A nanobody against a UPF0225 protein from Piscirickettsiaceae

The target is THMIRHAS_13470, a UPF0225 family protein from Piscirickettsiaceae, or possibly one domain of it. The site spans helix, strand and loop, mixing hydrophobic side chains with several acidic ones. All structures here are computed, and every effect on binding is predicted from those models rather than measured.

Target sequence: MNEINLCPCNSGKLYVDCCQPLHLNAQNALTAEQLMRSRYCAFVLHDADYLLRTWHPRTRPQTIEFEKNIVWTGLNINGRKQGRKKDQQGWVTFVAHYRVVDLEEPPQTGHLHETSFFSRDSAGHWYYEDGQIK

Starting nanobody: QVQLQESGGGLVQPGGSLRLSCAASGSVSSIYNIGWYRQAPGKQREQVATIFHHGLLSYADSVKGRFTISRDNAKNTVYLQMNSLKPEDTAVYYCNAPVAIDTDGKEDSWGQGTQVTVSS

Modelled complex:
Amino acid sequence: MNEINLCPCNSGKLYVDCCQPLHLNAQNALTAEQLMRSRYCAFVLHDADYLLRTWHPRTRPQTIEFEKNIVWTGLNINGRKQGRKKDQQGWVTFVAHYRVVDLEEPPQTGHLHETSFFSRDSAGHWYYEDGQIK
Amino acid sequence: QVQLQESGGGLVQPGGSLRLSCAASGSVSSIYNIGWYRQAPGKQREQVATIFHHGLLSYADSVKGRFTISRDNAKNTVYLQMNSLKPEDTAVYYCNAPVAIDTDGKEDSWGQGTQVTVSS
């Protein structure tokens, strides 16, 4: 109900008007931040195909699986460096919140504070390359 | 700096199991990711399994279903459980904490390596 309506990326927009068009391949990300938000939503939704096709080939693993029991619960963008529509590379600093759910233990909460690096290919598509933990 | 120490290697018969450990120490307990790699004599080092900070896992096709990577954050240790071992798994196994592409930290952290020998 409510979760499906609002985009998990915390942009304040509905999912259908925010990250869903990128997930459906109807639009390409115009900025590094937009790509980052859409990839965060792909973690929330366990969309491995989207994560792989937006991962730069230089750093892309051949396959990915999601670690069990991690539930992403929020995203805050804290900063950007470059990554605009005319840039060829960019950095996005964010905090992503999560919960680790264990049937035999109380849920643990945590967060990931990261600066992610993004670059464009020759066709102008944005890709995730890697990140630094803060 | 982060130092990595592998352990758990040894000699095992085909079909056997071993568990490798990669203990991290030094300045960073929030390692970005840790991967297991292996190198057989005369061959290039190859990726075996990686555990990423954002909860993704990746396995080489040759080990899927037989090897499992996991972590214990309280001990700053990453494990590689190796089951159904085959002679072609014989190699020195290394753990590695790679450096992000855009950082000034230019060198990956590698362990010393631990020998795994699978012999009939």

Numbering runs sequentially along each chain, without an antibody scheme. At the start, the binder's CDR2 lies along the target's Thr63 to Glu67, while CDR1 and CDR3 meet the target around Asp130. Each step mutates the best design so far, called the parent.

The first step is G55I/L57R/S58Y. The binder's Gly55 and Leu57 form backbone hydrogen bonds with the target's Glu67 and Glu65, respectively, and its Ser58 bonds to the backbone of the target's Thr63. The variant is predicted to perform far worse than the parent. No reliable complex emerges, and any of the three mutations could be responsible.

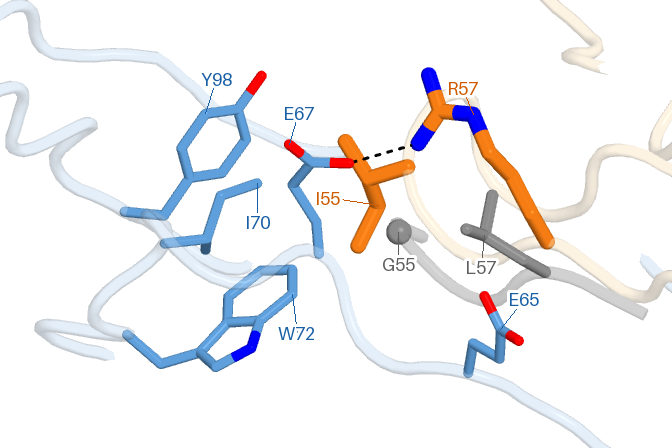
G55I and L57R near the target's Glu65, Glu67 and Trp72, with old side chains gray, new ones orange and target residues blue. Each close-up shows one of several predicted models, with close polar atoms joined by dashes; the text counts only contacts that most of the models share.

The next step takes G55I alone, replacing the glycine paired with the target's Glu67. According to the model, it likely diminishes binding greatly, again leaving the orientation uncertain. Isoleucine branches next to the backbone, which may prevent the close approach or local conformation that this pairing needs.

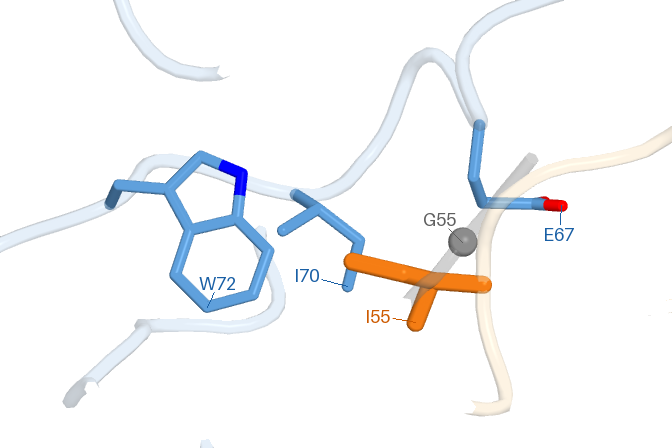
G55I beside the target's Glu67, Ile70 and Trp72.

In Y32W/F52L/L57K, the binder's Tyr32 starts against the target's Asp130 and Gly131, Phe52 against its Trp55 and Pro61, and Leu57 paired with its Glu65. The combination is expected to hurt binding badly. With no dependable structure and three contact points altered together, the cause cannot be assigned.

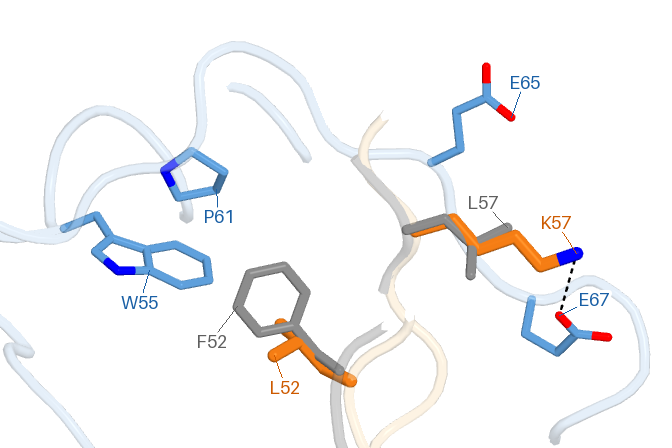
L57K and F52L with the target's Trp55, Pro61, Glu65 and Glu67.

S58I replaces the serine that hydrogen-bonds to the backbone of the target's Thr63. It pushes predicted binding sharply downward, and the model settles on no clear arrangement. Isoleucine lacks a hydroxyl and probably crowds a spot suited to a small polar group.

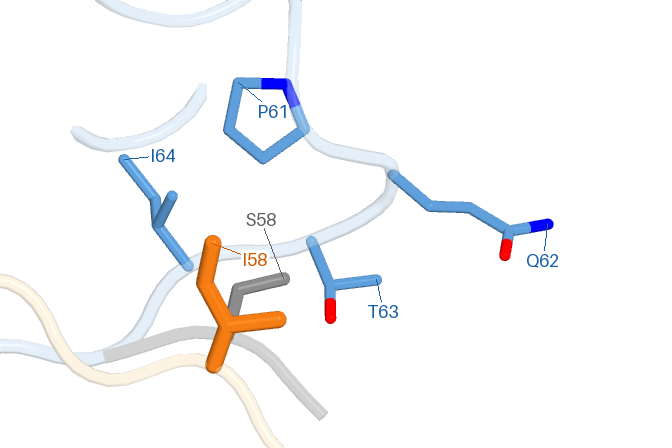
S58I alongside the target's Pro61 to Ile64.

G55E returns to the glycine bonded to the target's Glu67. It likely disfavors complex formation. The binder's Glu55 keeps the backbone bond and rests on the target's Ile70, but the salt bridge from framework Arg71 to the target's Glu67 disappears. A second carboxylate probably repels that glutamate or competes for the arginine.

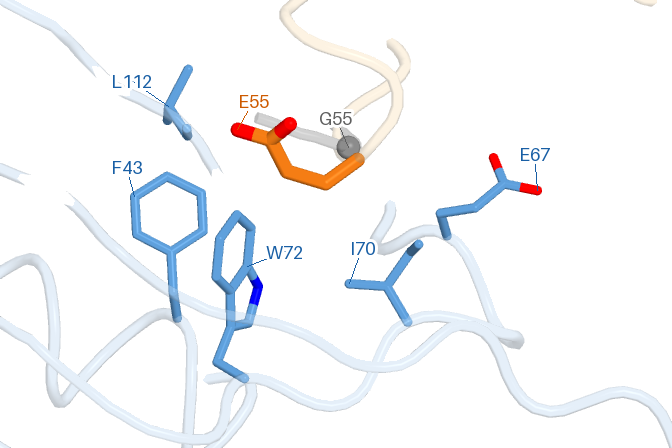
G55E among the target's Phe43, Glu67, Ile70 and Trp72.

Y32R/H53K/L56D alters three binder residues. Tyr32 lies on the target's Asp130 and Gly131; His53 touches its Leu112, Glu114 and Ile133, hydrogen-bonding to the glutamate; and Leu56 nestles among its Phe43, Leu51, Trp55, Ile64 and Phe66. The variant is predicted to fare far worse than the parent and yields no trustworthy complex. Burying aspartate in a hydrophobic pocket is a plausible cause, though it is not tested alone.

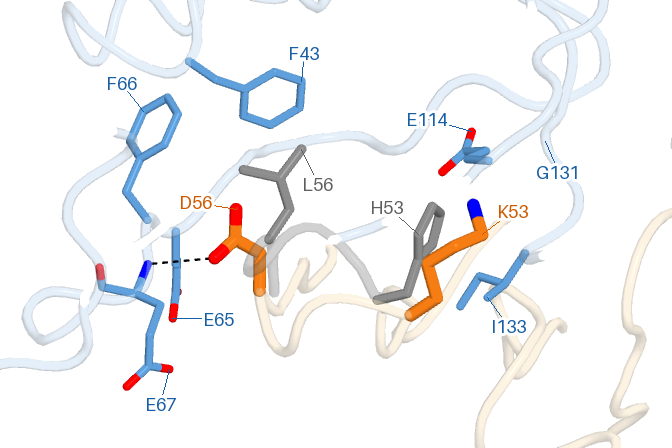
L56D and H53K with the target's Phe43, Phe66, Glu114 and Ile133.

F52S/L56Y/L57T changes the binder's phenylalanine on the target's Trp55 and Pro61, the leucine in that pocket, and the leucine paired with the target's Glu65. The model suggests greatly diminished binding and cannot place the nanobody with assurance. Serine gives up an aromatic surface and tyrosine may overfill the pocket, but the effects cannot be separated.

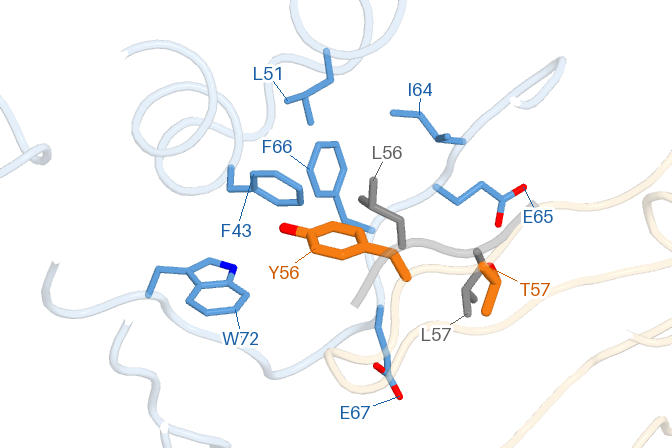
L56Y and L57T laid onto the earlier design's pose, near the target's Phe43, Leu51, Ile64 and Phe66.

P98Y concerns a CDR3 proline with no lasting target contact. It is predicted to help binding greatly, and the variant becomes the parent. The new tyrosine makes no lasting contact either, and the binder's Ile101 stops packing on the target's Asp130, so contacts do not explain the gain. Removing proline's backbone constraint may let the loop adopt a better shape.

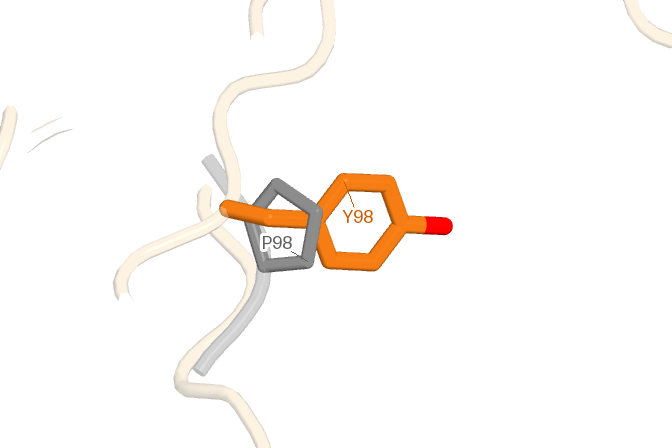
P98Y, with no target residue close enough to be drawn.

S29L enlarges a CDR1 serine that only grazes the target's Ile133. Computed binding moves downward. The leucine finds no regular partner, while the binder's Tyr32 loses its packing on the target's Asp130 and a hydrogen bond that the parent makes to the target's Tyr128. The binder's His53 also shifts from the target's Leu112 toward Glu114 and Gly131. The extra bulk seems to unsettle its neighbors.

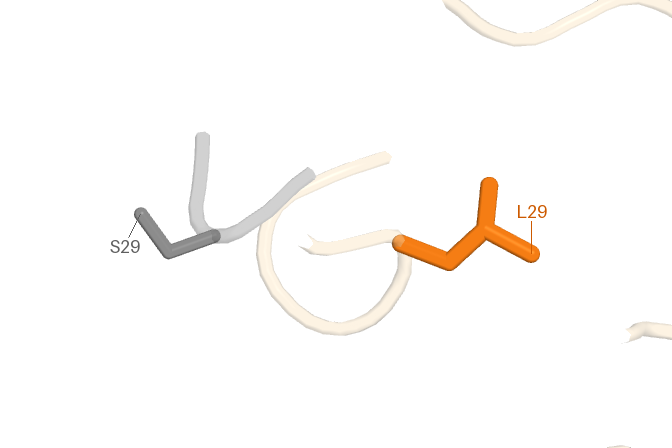
S29L, with the old binder laid onto the new pose and no target residue near enough to be drawn.

A100D replaces an alanine in light contact with the target's Asp130, Gly131 and Gln132. It likely works against complex formation. This is despite new contacts: the aspartate packs on the target's Gln132 and bonds to its Ile133 backbone, and the binder's Lys106 bonds to the target's Gly131 backbone. Desolvating a carboxylate near the target's Asp130 may cost more than these return.

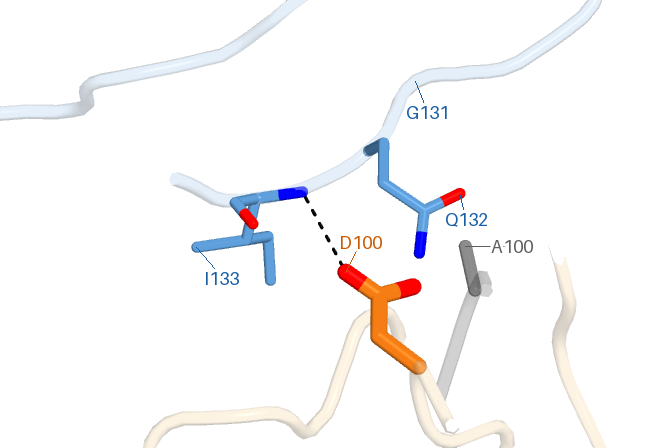
A100D beside the target's Gly131, Gln132 and Ile133, with the old binder laid onto the new pose.

L57G strips the side chain from a residue that pairs with the target's Glu65 and, in the parent, leans on its Glu67. The variant performs far worse than the parent in the model, with no convincing bound structure. Glycine can still form backbone bonds, so leucine probably contributes by covering its neighbor and keeping the chain extended.

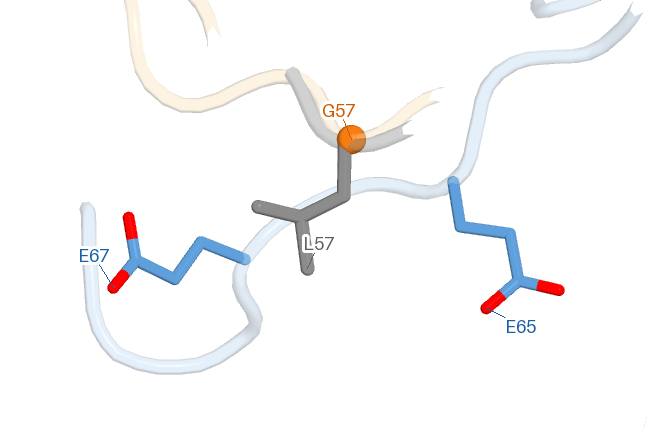
L57G opposite the target's Glu65 and Glu67.

G55K again replaces the glycine paired with the target's Glu67. The model indicates that it likely enhances binding, and it is carried forward. The lysine keeps the backbone bond, lies along the target's Glu67, Ile70, Trp72 and Tyr98, and hydrogen-bonds to that tyrosine. Nearby contacts rearrange, with the binder's Leu56 leaving the target's Leu51. Unlike isoleucine, lysine is slender near the backbone, and unlike glutamate it complements the local charge, which could explain all three results.

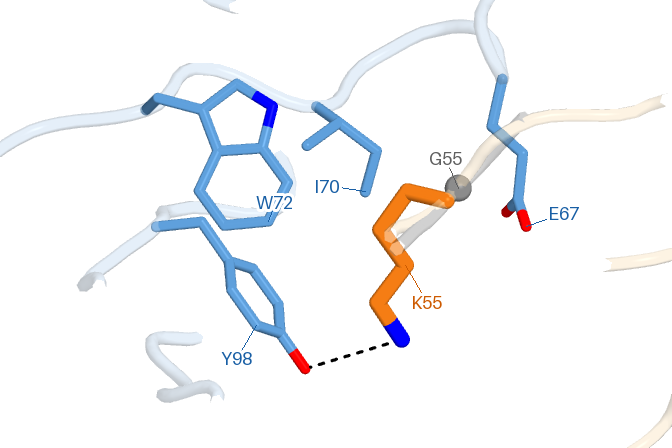
G55K with the target's Glu67, Ile70, Trp72 and Tyr98.

Next comes Y32W/H54N/A100V. In the parent, Tyr32 hydrogen-bonds to the target's Tyr128 and packs there and on Asp130 and Gly131. The binder's His54 touches the target's Phe43 and Trp55, and Ala100 touches the target's Asp130 and Gly131. The set is predicted to help binding and becomes the parent.

The binder's Trp32 keeps the tyrosine's contacts and extends to the target's Trp55 and Thr59, Asn54 retains only the target's Phe43, and Val100 adds the target's Gln132. The binder's Tyr98 and Ile101 gain hydrogen bonds to the target's Arg58 and Gln132, respectively. Fuller packing may explain the gain, although no single mutation can be credited. Tryptophan at position 32 is evidently acceptable in this setting.

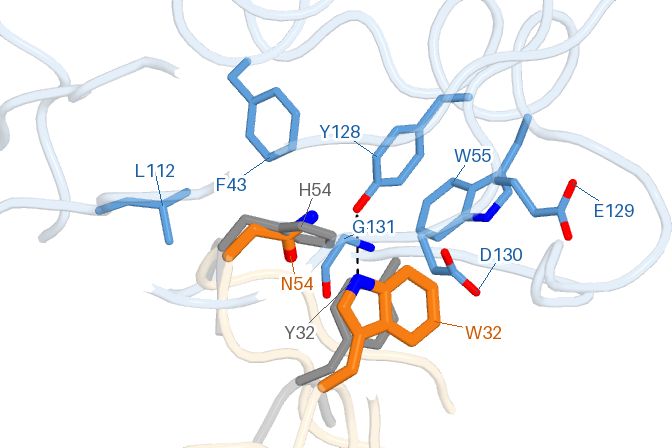
Y32W and H54N with the target's Phe43, Trp55, Tyr128 and Asp130.

K106R exchanges a lysine that packs on and forms a salt bridge with the target's Asp130, close to the like charge of its Arg58. Predicted binding stays about level, and the parent is kept. Arginine preserves both the attraction and the repulsion, which probably explains the tie, although the binder's His53 loses its hydrogen bond to the target's Glu114.

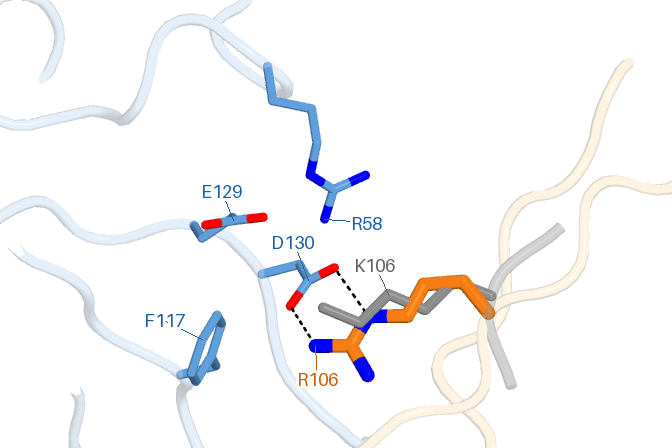
K106R near the target's Arg58 and Asp130.

F52L, now alone, replaces the ring lying on the target's Trp55 and Pro61. It likely disfavors complex formation strongly. Leucine reaches the same two residues, but the binder's Trp32 loses touch with the target's Thr59. A flat ring probably fits against tryptophan and proline better, and may also brace the binder's Trp32.

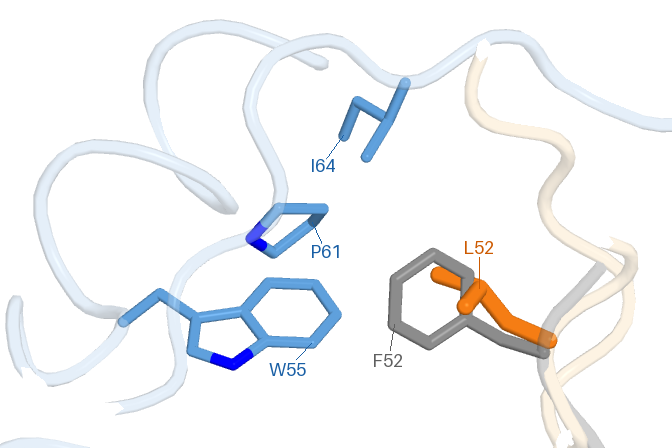
F52L with the target's Trp55, Pro61 and Ile64.

The best design carries Y32W/H54N/G55K/P98Y/A100V. It is predicted to bind far better than the start, and its interface is modelled with confidence.

Final sequence: QVQLQESGGGLVQPGGSLRLSCAASGSVSSIWNIGWYRQAPGKQREQVATIFHNKLLSYADSVKGRFTISRDNAKNTVYLQMNSLKPEDTAVYYCNAYVVIDTDGKEDSWGQGTQVTVSS

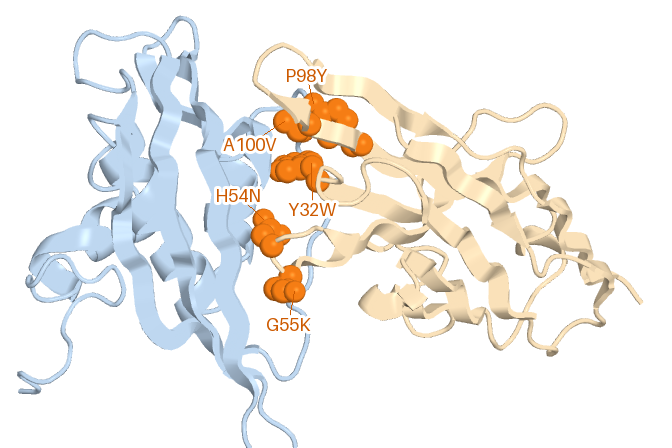
The final complex, with the target pale blue, the binder pale orange and the side chains that differ from the start as orange spheres.

Against this target, the predictions favor a CDR2 that pairs its backbone with the target's Glu65 and Glu67 through binder positions 57 and 55. Position 55 does best with a long, positive side chain, 57 with leucine, and 58 with a small hydrogen-bonding residue. An aromatic ring at 52 covers the target's Trp55 and Pro61. Leucine at 56 fills the hydrophobic pocket and histidine at 53 meets the target's Glu114, although neither is varied alone.

Around the target's Asp130, the favored binder has a large aromatic at 32, tyrosine rather than proline at 98, a compact nonpolar residue at 100, and either lysine or arginine at 106. The models argue against acids at binder positions 55 and 100, isoleucine at 55 or 58, glycine at 57, leucine at 29, and removing the ring at 52.